# Fitting a nanobody to an F420-dependent oxidoreductase

A phenylalanine at the end of a helix marks this site on the PPOX class F420-dependent oxidoreductase from an Acidimicrobiia bacterium. The binder is a 120-residue nanobody, numbered sequentially rather than by an antibody scheme.

Target sequence: MLTDKARRLAEGANYAVVSSVLPSGQPQSHVMWVDTDGSDILINTLEGRQKLKNMEANPLVTITIINGTDFFDWVEIRGRVTSIEDGEAATAHIDKLSEQYFGGPFGGPRSPRAILRIKPERIVEHEPG

Starting binder: QVQLQESGGGLVQPGGSLRLSCAASGSPVSLFTMGWYRQDPGKGRELVALIDIFGGTDYAGSVKGRFTISRDNAKNTVYLEMSSLKPEDTAVYYCNADTQIEDEYRREFWGQGTQVTVSS

Folding the sequences together gives this model.
């Protein structure tokens, strides 16, 4: 269900704001890297982070991907977490994200990490002016 | 991998001007807070100027009003326009790229430096 624009932005070196729901019901947002397998949005985070706990407890997620060279060019993706994967797959995935964003292997904390797969349910696109 | 290549240094008389360039490859400069630092031999690196991902700038007090940092995303290059140069500005100038986000993604990259010498 990804649009062509959403896929293009998710495949580039563009930051995303990922919003999840705290136990209180309050939205919590973080700036994160994203990629896609063509259908779903993937994100990667260290185990133990509040955002991971949020998404384990409540699968509703909003992801806004912003063109890094034109902040008025963006997409908002409303969706839900459909799987969480850890282990070697998650370690390999942070390297893949690092290749997308930095052009090389990830130099930060490699494990323990998790991949969150987000199925898009609604996409809102904004074209600059 | 992100690589930063400085250029534009040299010898200049007091009161003169120089433009330093930092050409990046491997990643867009738009992902980083970009900065210029300078260092005398045997001393630590001193912040000179920063430009964040939103285009906001910050300067060391000693260079405010004389130096201007800018970024050209299309050329993937950051500049430092230096004017009214003083002997105290003599240093090796380094380009820095730093995401300045949560530690799980934070990365910092440095260029090799370019020498600026301001002498009578």
């Amino acid at each position: 269900m990804l649009t062509d624009k959403a896929r293009r932005l998710a495949e580039g070196a563009n930051y995303a704001v990922v919003s999840s729901v705290l136990p209180s019901g309050q939205p919590q947002s973080h700036v994160m890297w994203v990629d896609t397998d063509g259908s779903d949005i993937l994100i990667n985070t260290l185990e133990g982070r509040q955002k991971l706990k949020n998404m384990e407890a409540n699968p509703l997620v909003t992801i806004t991907i912003i063109n890094g060279t034109d902040f008025f060019d963006w997409v908002e993706i409303r969706g839900r977490v459909t799987s969480i994967e850890d282990g070697e797959a998650a370690t390999a995935h942070i390297d893949k994200l690092s290749e997308q964003y930095f052009g090389g292997p990830f130099g930060g904390p490699r494990s323990p990490r998790a991949i969150l797969r987000i199925k898009p349910e609604r996409i809102v696109e904004h074209e600059p002016g | 991998q992100v690589q930063l290549q400085e250029s534009g240094g040299g010898l200049v008389q007091p009161g003169g001007s120089l433009r330093l360039s930092c050409a990046a490859s491997g990643s867009p400069v738009s992902l980083f807070t970009m900065g210029w630092y300078r260092q005398d031999p045997g001393k630590g690196r001193e912040l000179v100027a920063l430009i964040d991902i939103f285009g906001g700038t910050d300067y060391a007090g000693s260079v405010k009003g004389r130096f201007t940092i800018s970024r050209d995303n299309a050329k993937n290059t950051v500049y430092l326009e230096m004017s009214s140069l003083k002997p105290e500005d003599t240093a090796v100038y380094y380009c820095n790229a730093d995401t300045q986000i949560e530690d799980e993604y934070r990365r910092e990259f440095w260029g090799q430096g370019t020498q600026v010498t301001v002498s009578s």

All structures and effects on binding described here are computational judgments, not measurements.

That phenylalanine, target F102, meets the binder's framework and its CDR1 and CDR3 loops. CDR3 also reaches a basic patch formed by target R49, K51 and R113. Each mutant is made from, and compared with, the parent sequence, meaning the best design so far.

## 1. R107G

For the binder carrying R107G, predicted association is disfavored relative to the parent sequence. In CDR3, R107 lies against target F102 and G107. Glycine removes that side chain and frees the backbone, either of which could matter in this background, but the mutant cannot be placed reliably on the target. The parent sequence stands.

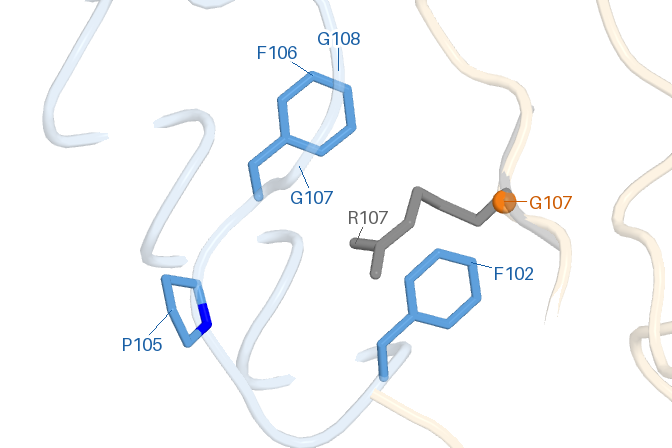
R107G laid onto the parent's pose, with the old side chain gray, the new residue orange and target F102, P105, F106, G107 and G108 blue. Dashes in these pictures mark polar contacts in a single prediction; some don't hold up in repeat predictions, and the text doesn't count them.

## 2. L31Y and E104D

The L31Y/E104D mutant is predicted to bind less tightly than the parent sequence. L31 in CDR1 nestles among target A13, Y15 and Y101, while E104 in CDR3 forms salt bridges with target K51 and R113. No dependable pose emerges for the mutant. Tyrosine may be too bulky, or aspartate too short, but their effects cannot be separated. Neither is kept.

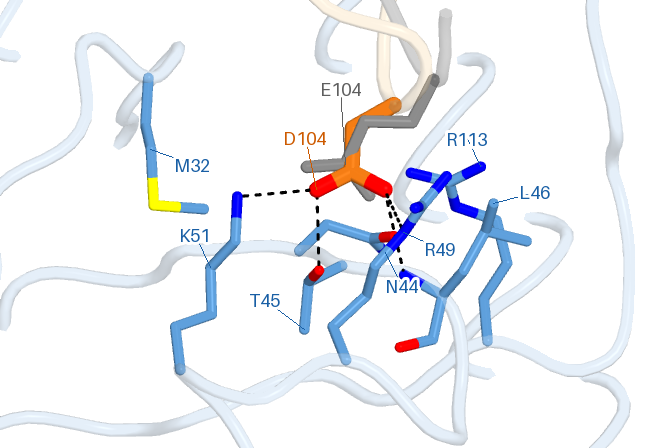
E104D among target M32, N44, T45, L46, R49, K51 and R113.

## 3. S27G

After S27G, the computed affinity is lower. S27 in CDR1 hydrogen-bonds to the backbone of target Y101 and rests against target F102. The mutant's placement is uncertain, but glycine has no hydroxyl to offer and may also loosen the loop. Serine stays.

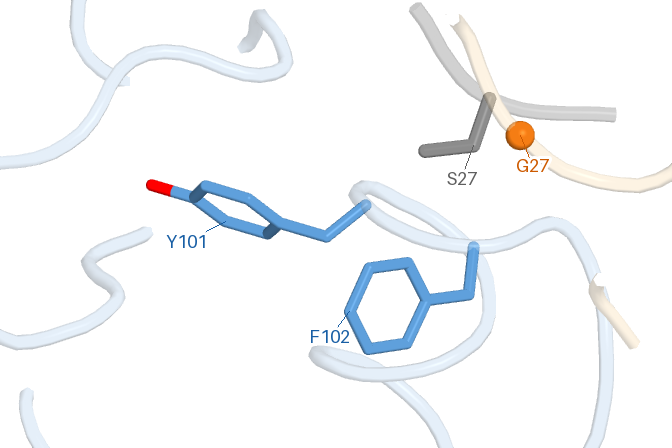
S27G beside target Y101 and F102.

## 4. F109E

The predicted affinity of the F109E mutant comes out behind that of the parent sequence. The binder's framework residue F109 sets its ring against target F102. Glutamate would put a charge beside this nonpolar surface, a plausible penalty, although there is no trustworthy pose to confirm it. The mutation is dropped.

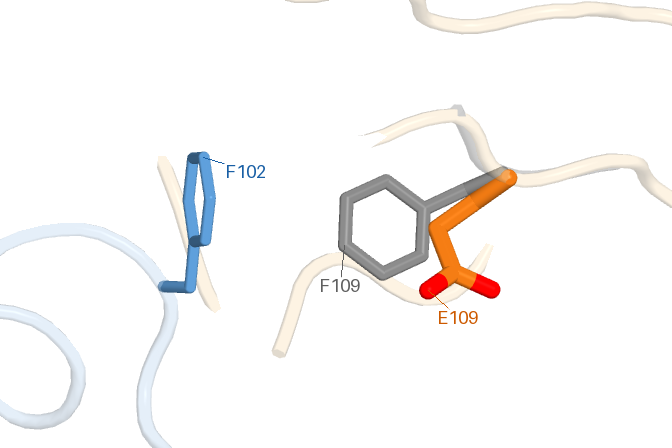
F109E laid onto the parent's pose, next to target F102.

## 5. S30N and T99V

For the binder carrying S30N and T99V, predicted association is strongly favored over the parent sequence. In CDR1, S30 only grazes target G68 and T69, whereas the longer asparagine settles against G68. In CDR3, T99 packs against target F102, while valine merely brushes it and target Y15.

Elsewhere, binder I101 gains contact with target W33 and F102, and binder Y105 with target G107. Binder E102 loses its salt bridge to target K51, and binder E104 lets go of target T45. Trading threonine's hydroxyl for a methyl may suit the aromatic surroundings, but this mutant alone cannot assign credit. Both mutations enter the parent sequence.

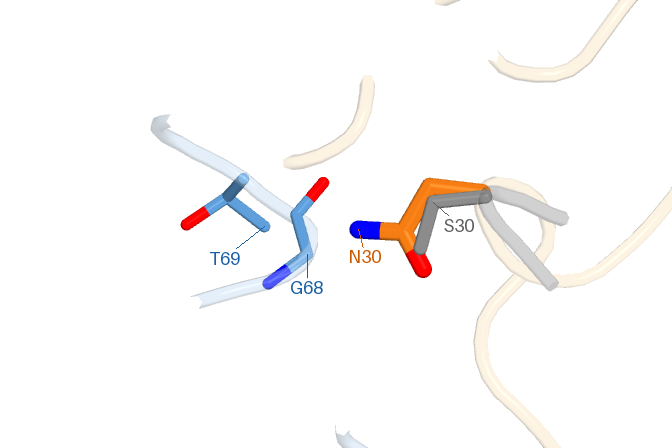
S30N beside target G68 and T69.

## 6. P28T

The P28T mutant is expected to bind far less tightly than the parent sequence. P28 in CDR1 sits against target A13, and with threonine no convincing pose is found. Because proline restricts the backbone, it may also hold its neighbors S27 and L31 in position. Proline is retained.

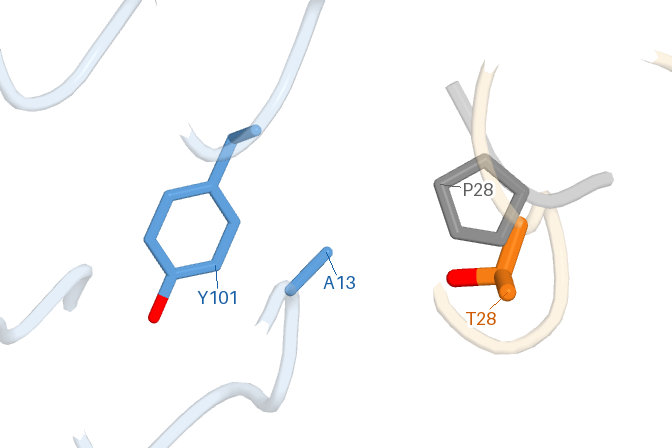
P28T near target A13 and Y101.

## 7. L31I

After L31I, the modelled affinity is lower. Isoleucine keeps leucine's packing with target A13, Y15 and Y101 and the backbone hydrogen bond to Y15, and it also reaches target F102.

CDR3 shifts as well. Binder I101 leaves target W33 and F102 for target V31, and binder Y105 leaves target G107, while binder E102 and E104 regain target K51 and T45, respectively. These mixed changes do not clearly explain the decline. The parent sequence is unchanged.

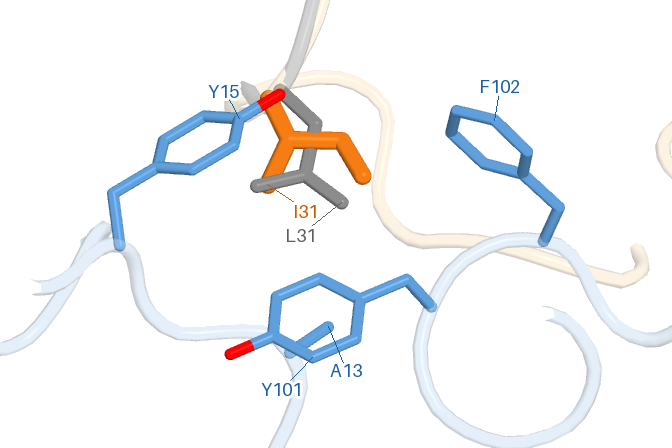
L31I among target A13, Y15, Y101 and F102.

## 8. R107G

The predicted affinity of the R107G mutant, set against a parent sequence that now carries N30 and V99, comes out ahead. Arginine here leans on target F102, which glycine hardly reaches. The other CDR3 contacts change just as in mutant 7, so that shift alone cannot explain the gain.

Since the same mutation is unfavorable in mutant 1, its effect depends on the background. Perhaps a more flexible CDR3 helps only once N30, V99 or both are present. R107G is carried forward.

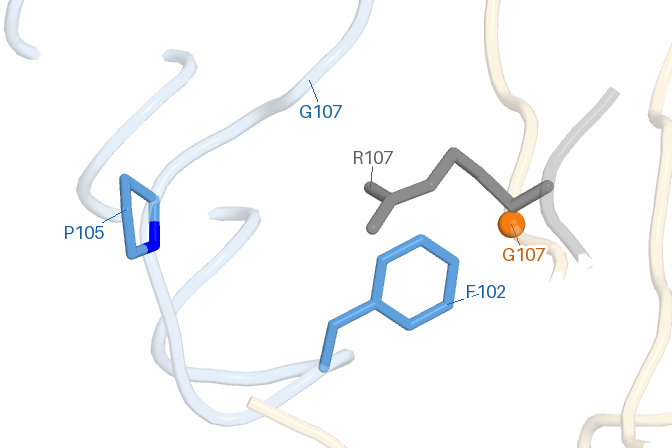
R107G beside target F102, P105 and G107.

## 9. I53S

For the binder carrying I53S, computed association is heavily disfavored relative to the parent sequence. I53 in CDR2 only skims target F71, and serine makes no lasting target contact. Binder E102 also switches its salt bridge from target K51 to R49. These changes seem small for so large a loss, so isoleucine may serve to support the binder's own loops. It stays.

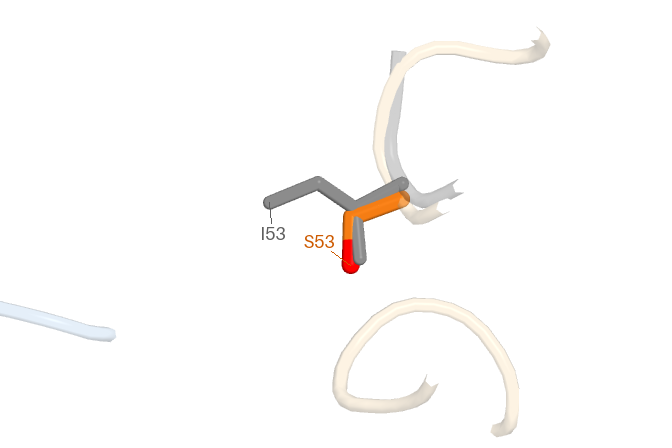
I53S, with no target residue close enough to be drawn.

## 10. N30S

The N30S mutant is predicted to bind about as tightly as the parent sequence. Restoring serine exchanges packing on target G68 for glancing contact with G68 and T69, and binder E104 loses a salt bridge to target R49. The even result suggests that T99V supplies most of the gain in mutant 5, though the background now includes R107G. The parent sequence keeps N30.

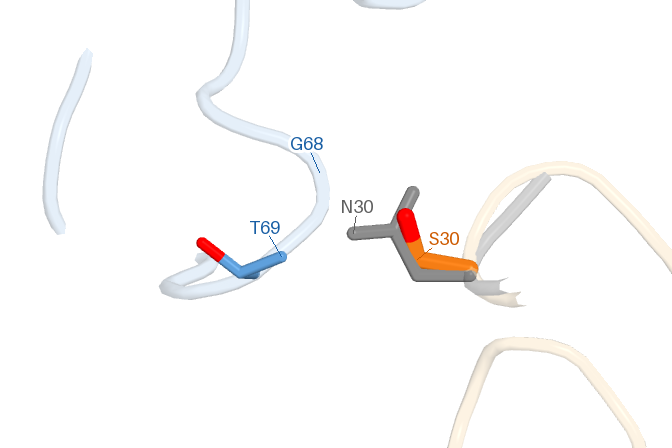
N30S beside target G68 and T69.

## 11. L31I

After L31I, now made alongside R107G, the predicted affinity is higher. Isoleucine again adds target F102 to leucine's contacts with target A13, Y15 and Y101. Binder V2 stops packing against that phenylalanine, and binder E102 loses its salt bridge to target K51.

Position 31 has the same partners as in mutant 7, so the difference probably lies elsewhere. One possibility is that CDR3, already rearranged with glycine at 107, better accommodates the β-branched side chain. L31I joins the parent sequence.

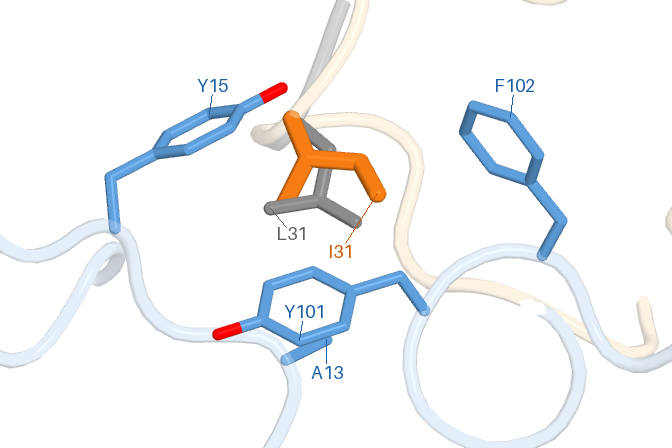
L31I with target A13, Y15, Y101 and F102.

## 12. E104Q and Y105R

The computed affinity of the E104Q/Y105R mutant comes out far behind that of the parent sequence. Binder E104 pairs with target R49, K51 and R113 and hydrogen-bonds to target T45 and the L46 backbone. Binder Y105 lies against target M32, W33 and I94, hydrogen-bonding to the backbone of target W33 and N44.

The mutant has no reliable pose. Glutamine removes a complementary charge, and arginine brings a positive one into a largely nonpolar pocket near the basic patch. Either could be responsible, and both are discarded.

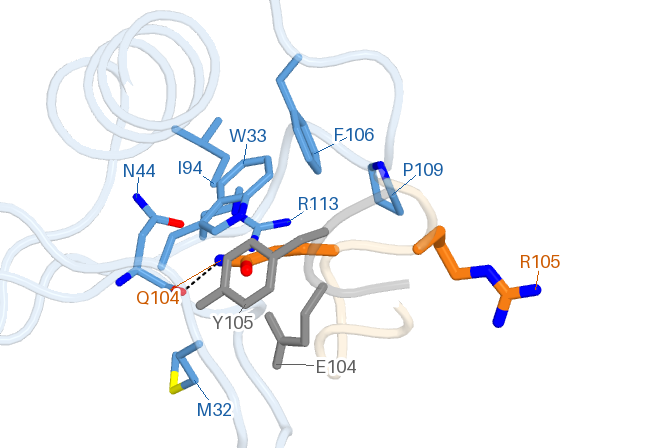
E104Q and Y105R among target M32, W33, N44, I94, F106, P109 and R113.

## 13. D103G

For the binder carrying D103G, predicted association is sharply disfavored relative to the parent sequence. D103 in CDR3 makes only marginal contact with target L46, R49, P109 and R113, and the mutant's pose is unresolved, so direct contacts explain little. Aspartate may complement the basic patch from a distance, or glycine may leave the loop too mobile here. D103 remains.

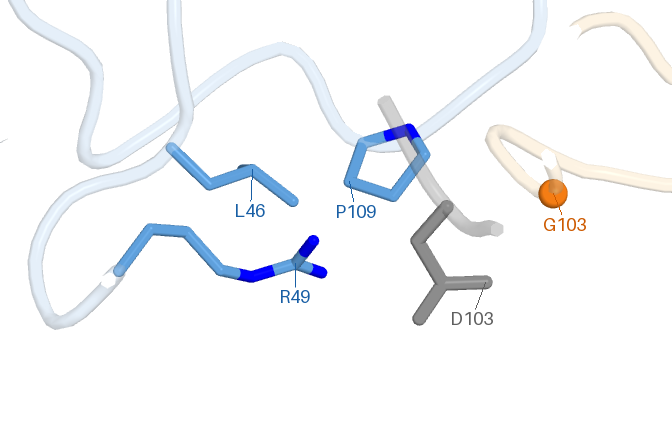
D103G laid onto the parent's pose, near target L46, R49 and P109.

## 14. G26N and F32L

The G26N/F32L mutant is expected to bind much less tightly than the parent sequence. In CDR1, G26 lightly touches target F102 and G103, while F32 packs against F102. The mutant cannot be positioned with confidence. Leucine may be a poor substitute for the aromatic ring, or asparagine may strain a turn suited to glycine. Neither is tested alone, and neither is adopted.

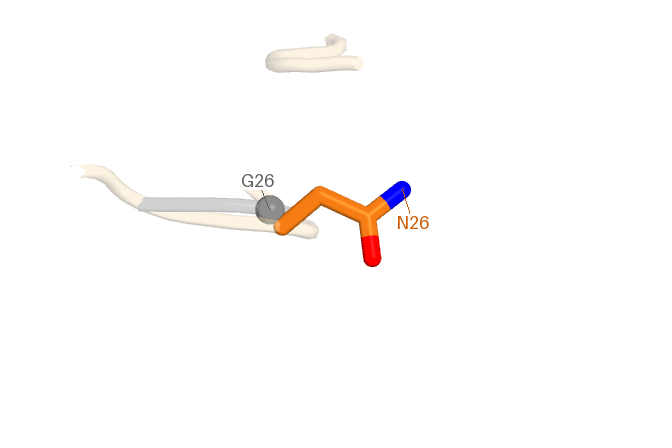
G26N laid onto the parent's pose, with no target residue near enough to be drawn.

## 15. E104D and Y105R

After E104D and Y105R, the modelled affinity is far lower. The parent's E104 engages the basic patch and its Y105 fills the pocket at target M32, W33 and I94, but no credible pose shows what replaces these contacts. Keeping a negative charge at 104 does not rescue the pair. That could implicate Y105R, yet E104D also appears in unfavorable mutant 2, so its shorter reach may contribute. The parent sequence stands.

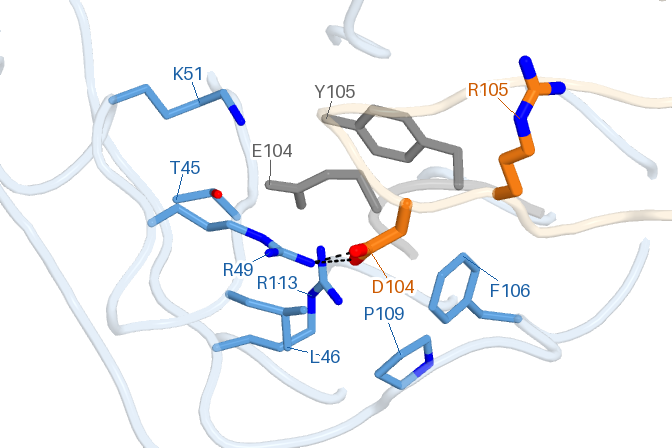
E104D and Y105R among target T45, L46, R49, K51, F106, P109 and R113.

## The resulting design

The best design is mutant 11, which carries S30N, L31I, T99V and R107G. Its interface is modelled with confidence, and its predicted binding is far better than that of the starting binder.

Final sequence: QVQLQESGGGLVQPGGSLRLSCAASGSPVNIFTMGWYRQDPGKGRELVALIDIFGGTDYAGSVKGRFTISRDNAKNTVYLEMSSLKPEDTAVYYCNADVQIEDEYRGEFWGQGTQVTVSS

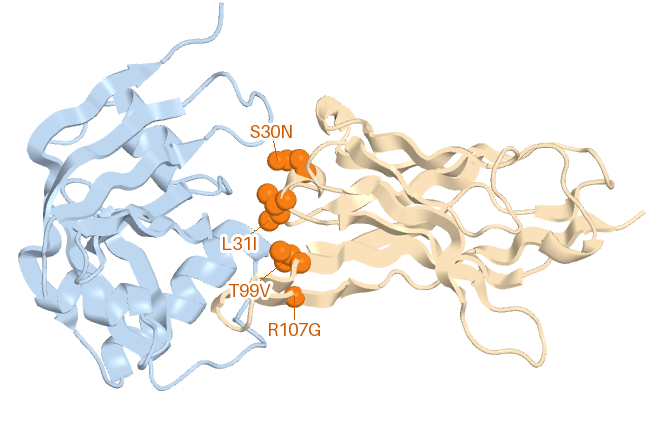
The final complex, with the target pale blue, the binder pale orange and the side chains that differ from the start as orange spheres.

## What this target wants from a binder

The predictions favor a nonpolar collar around target F102, built from binder I31, F32, V99 and F109, with the hydroxyl of S27 and the rigid P28 alongside. In CDR3, they favor acidic residues facing target R49, K51 and R113, with binder E104 at the center, followed by a tyrosine at 105 that can both pack and hydrogen-bond. The preferences at binder positions 32, 104 and 105 rest on contacts and paired mutations.

Binder position 30 accepts serine or asparagine. Glycine at 107 is favored only after S30N and T99V, and isoleucine at 31 only once that glycine is present. The predictions argue against an acid at binder position 109, a more positive CDR3 tip, and the loss of serine 27 or proline 28. They also favor keeping binder I53 and D103, however little these residues touch the target.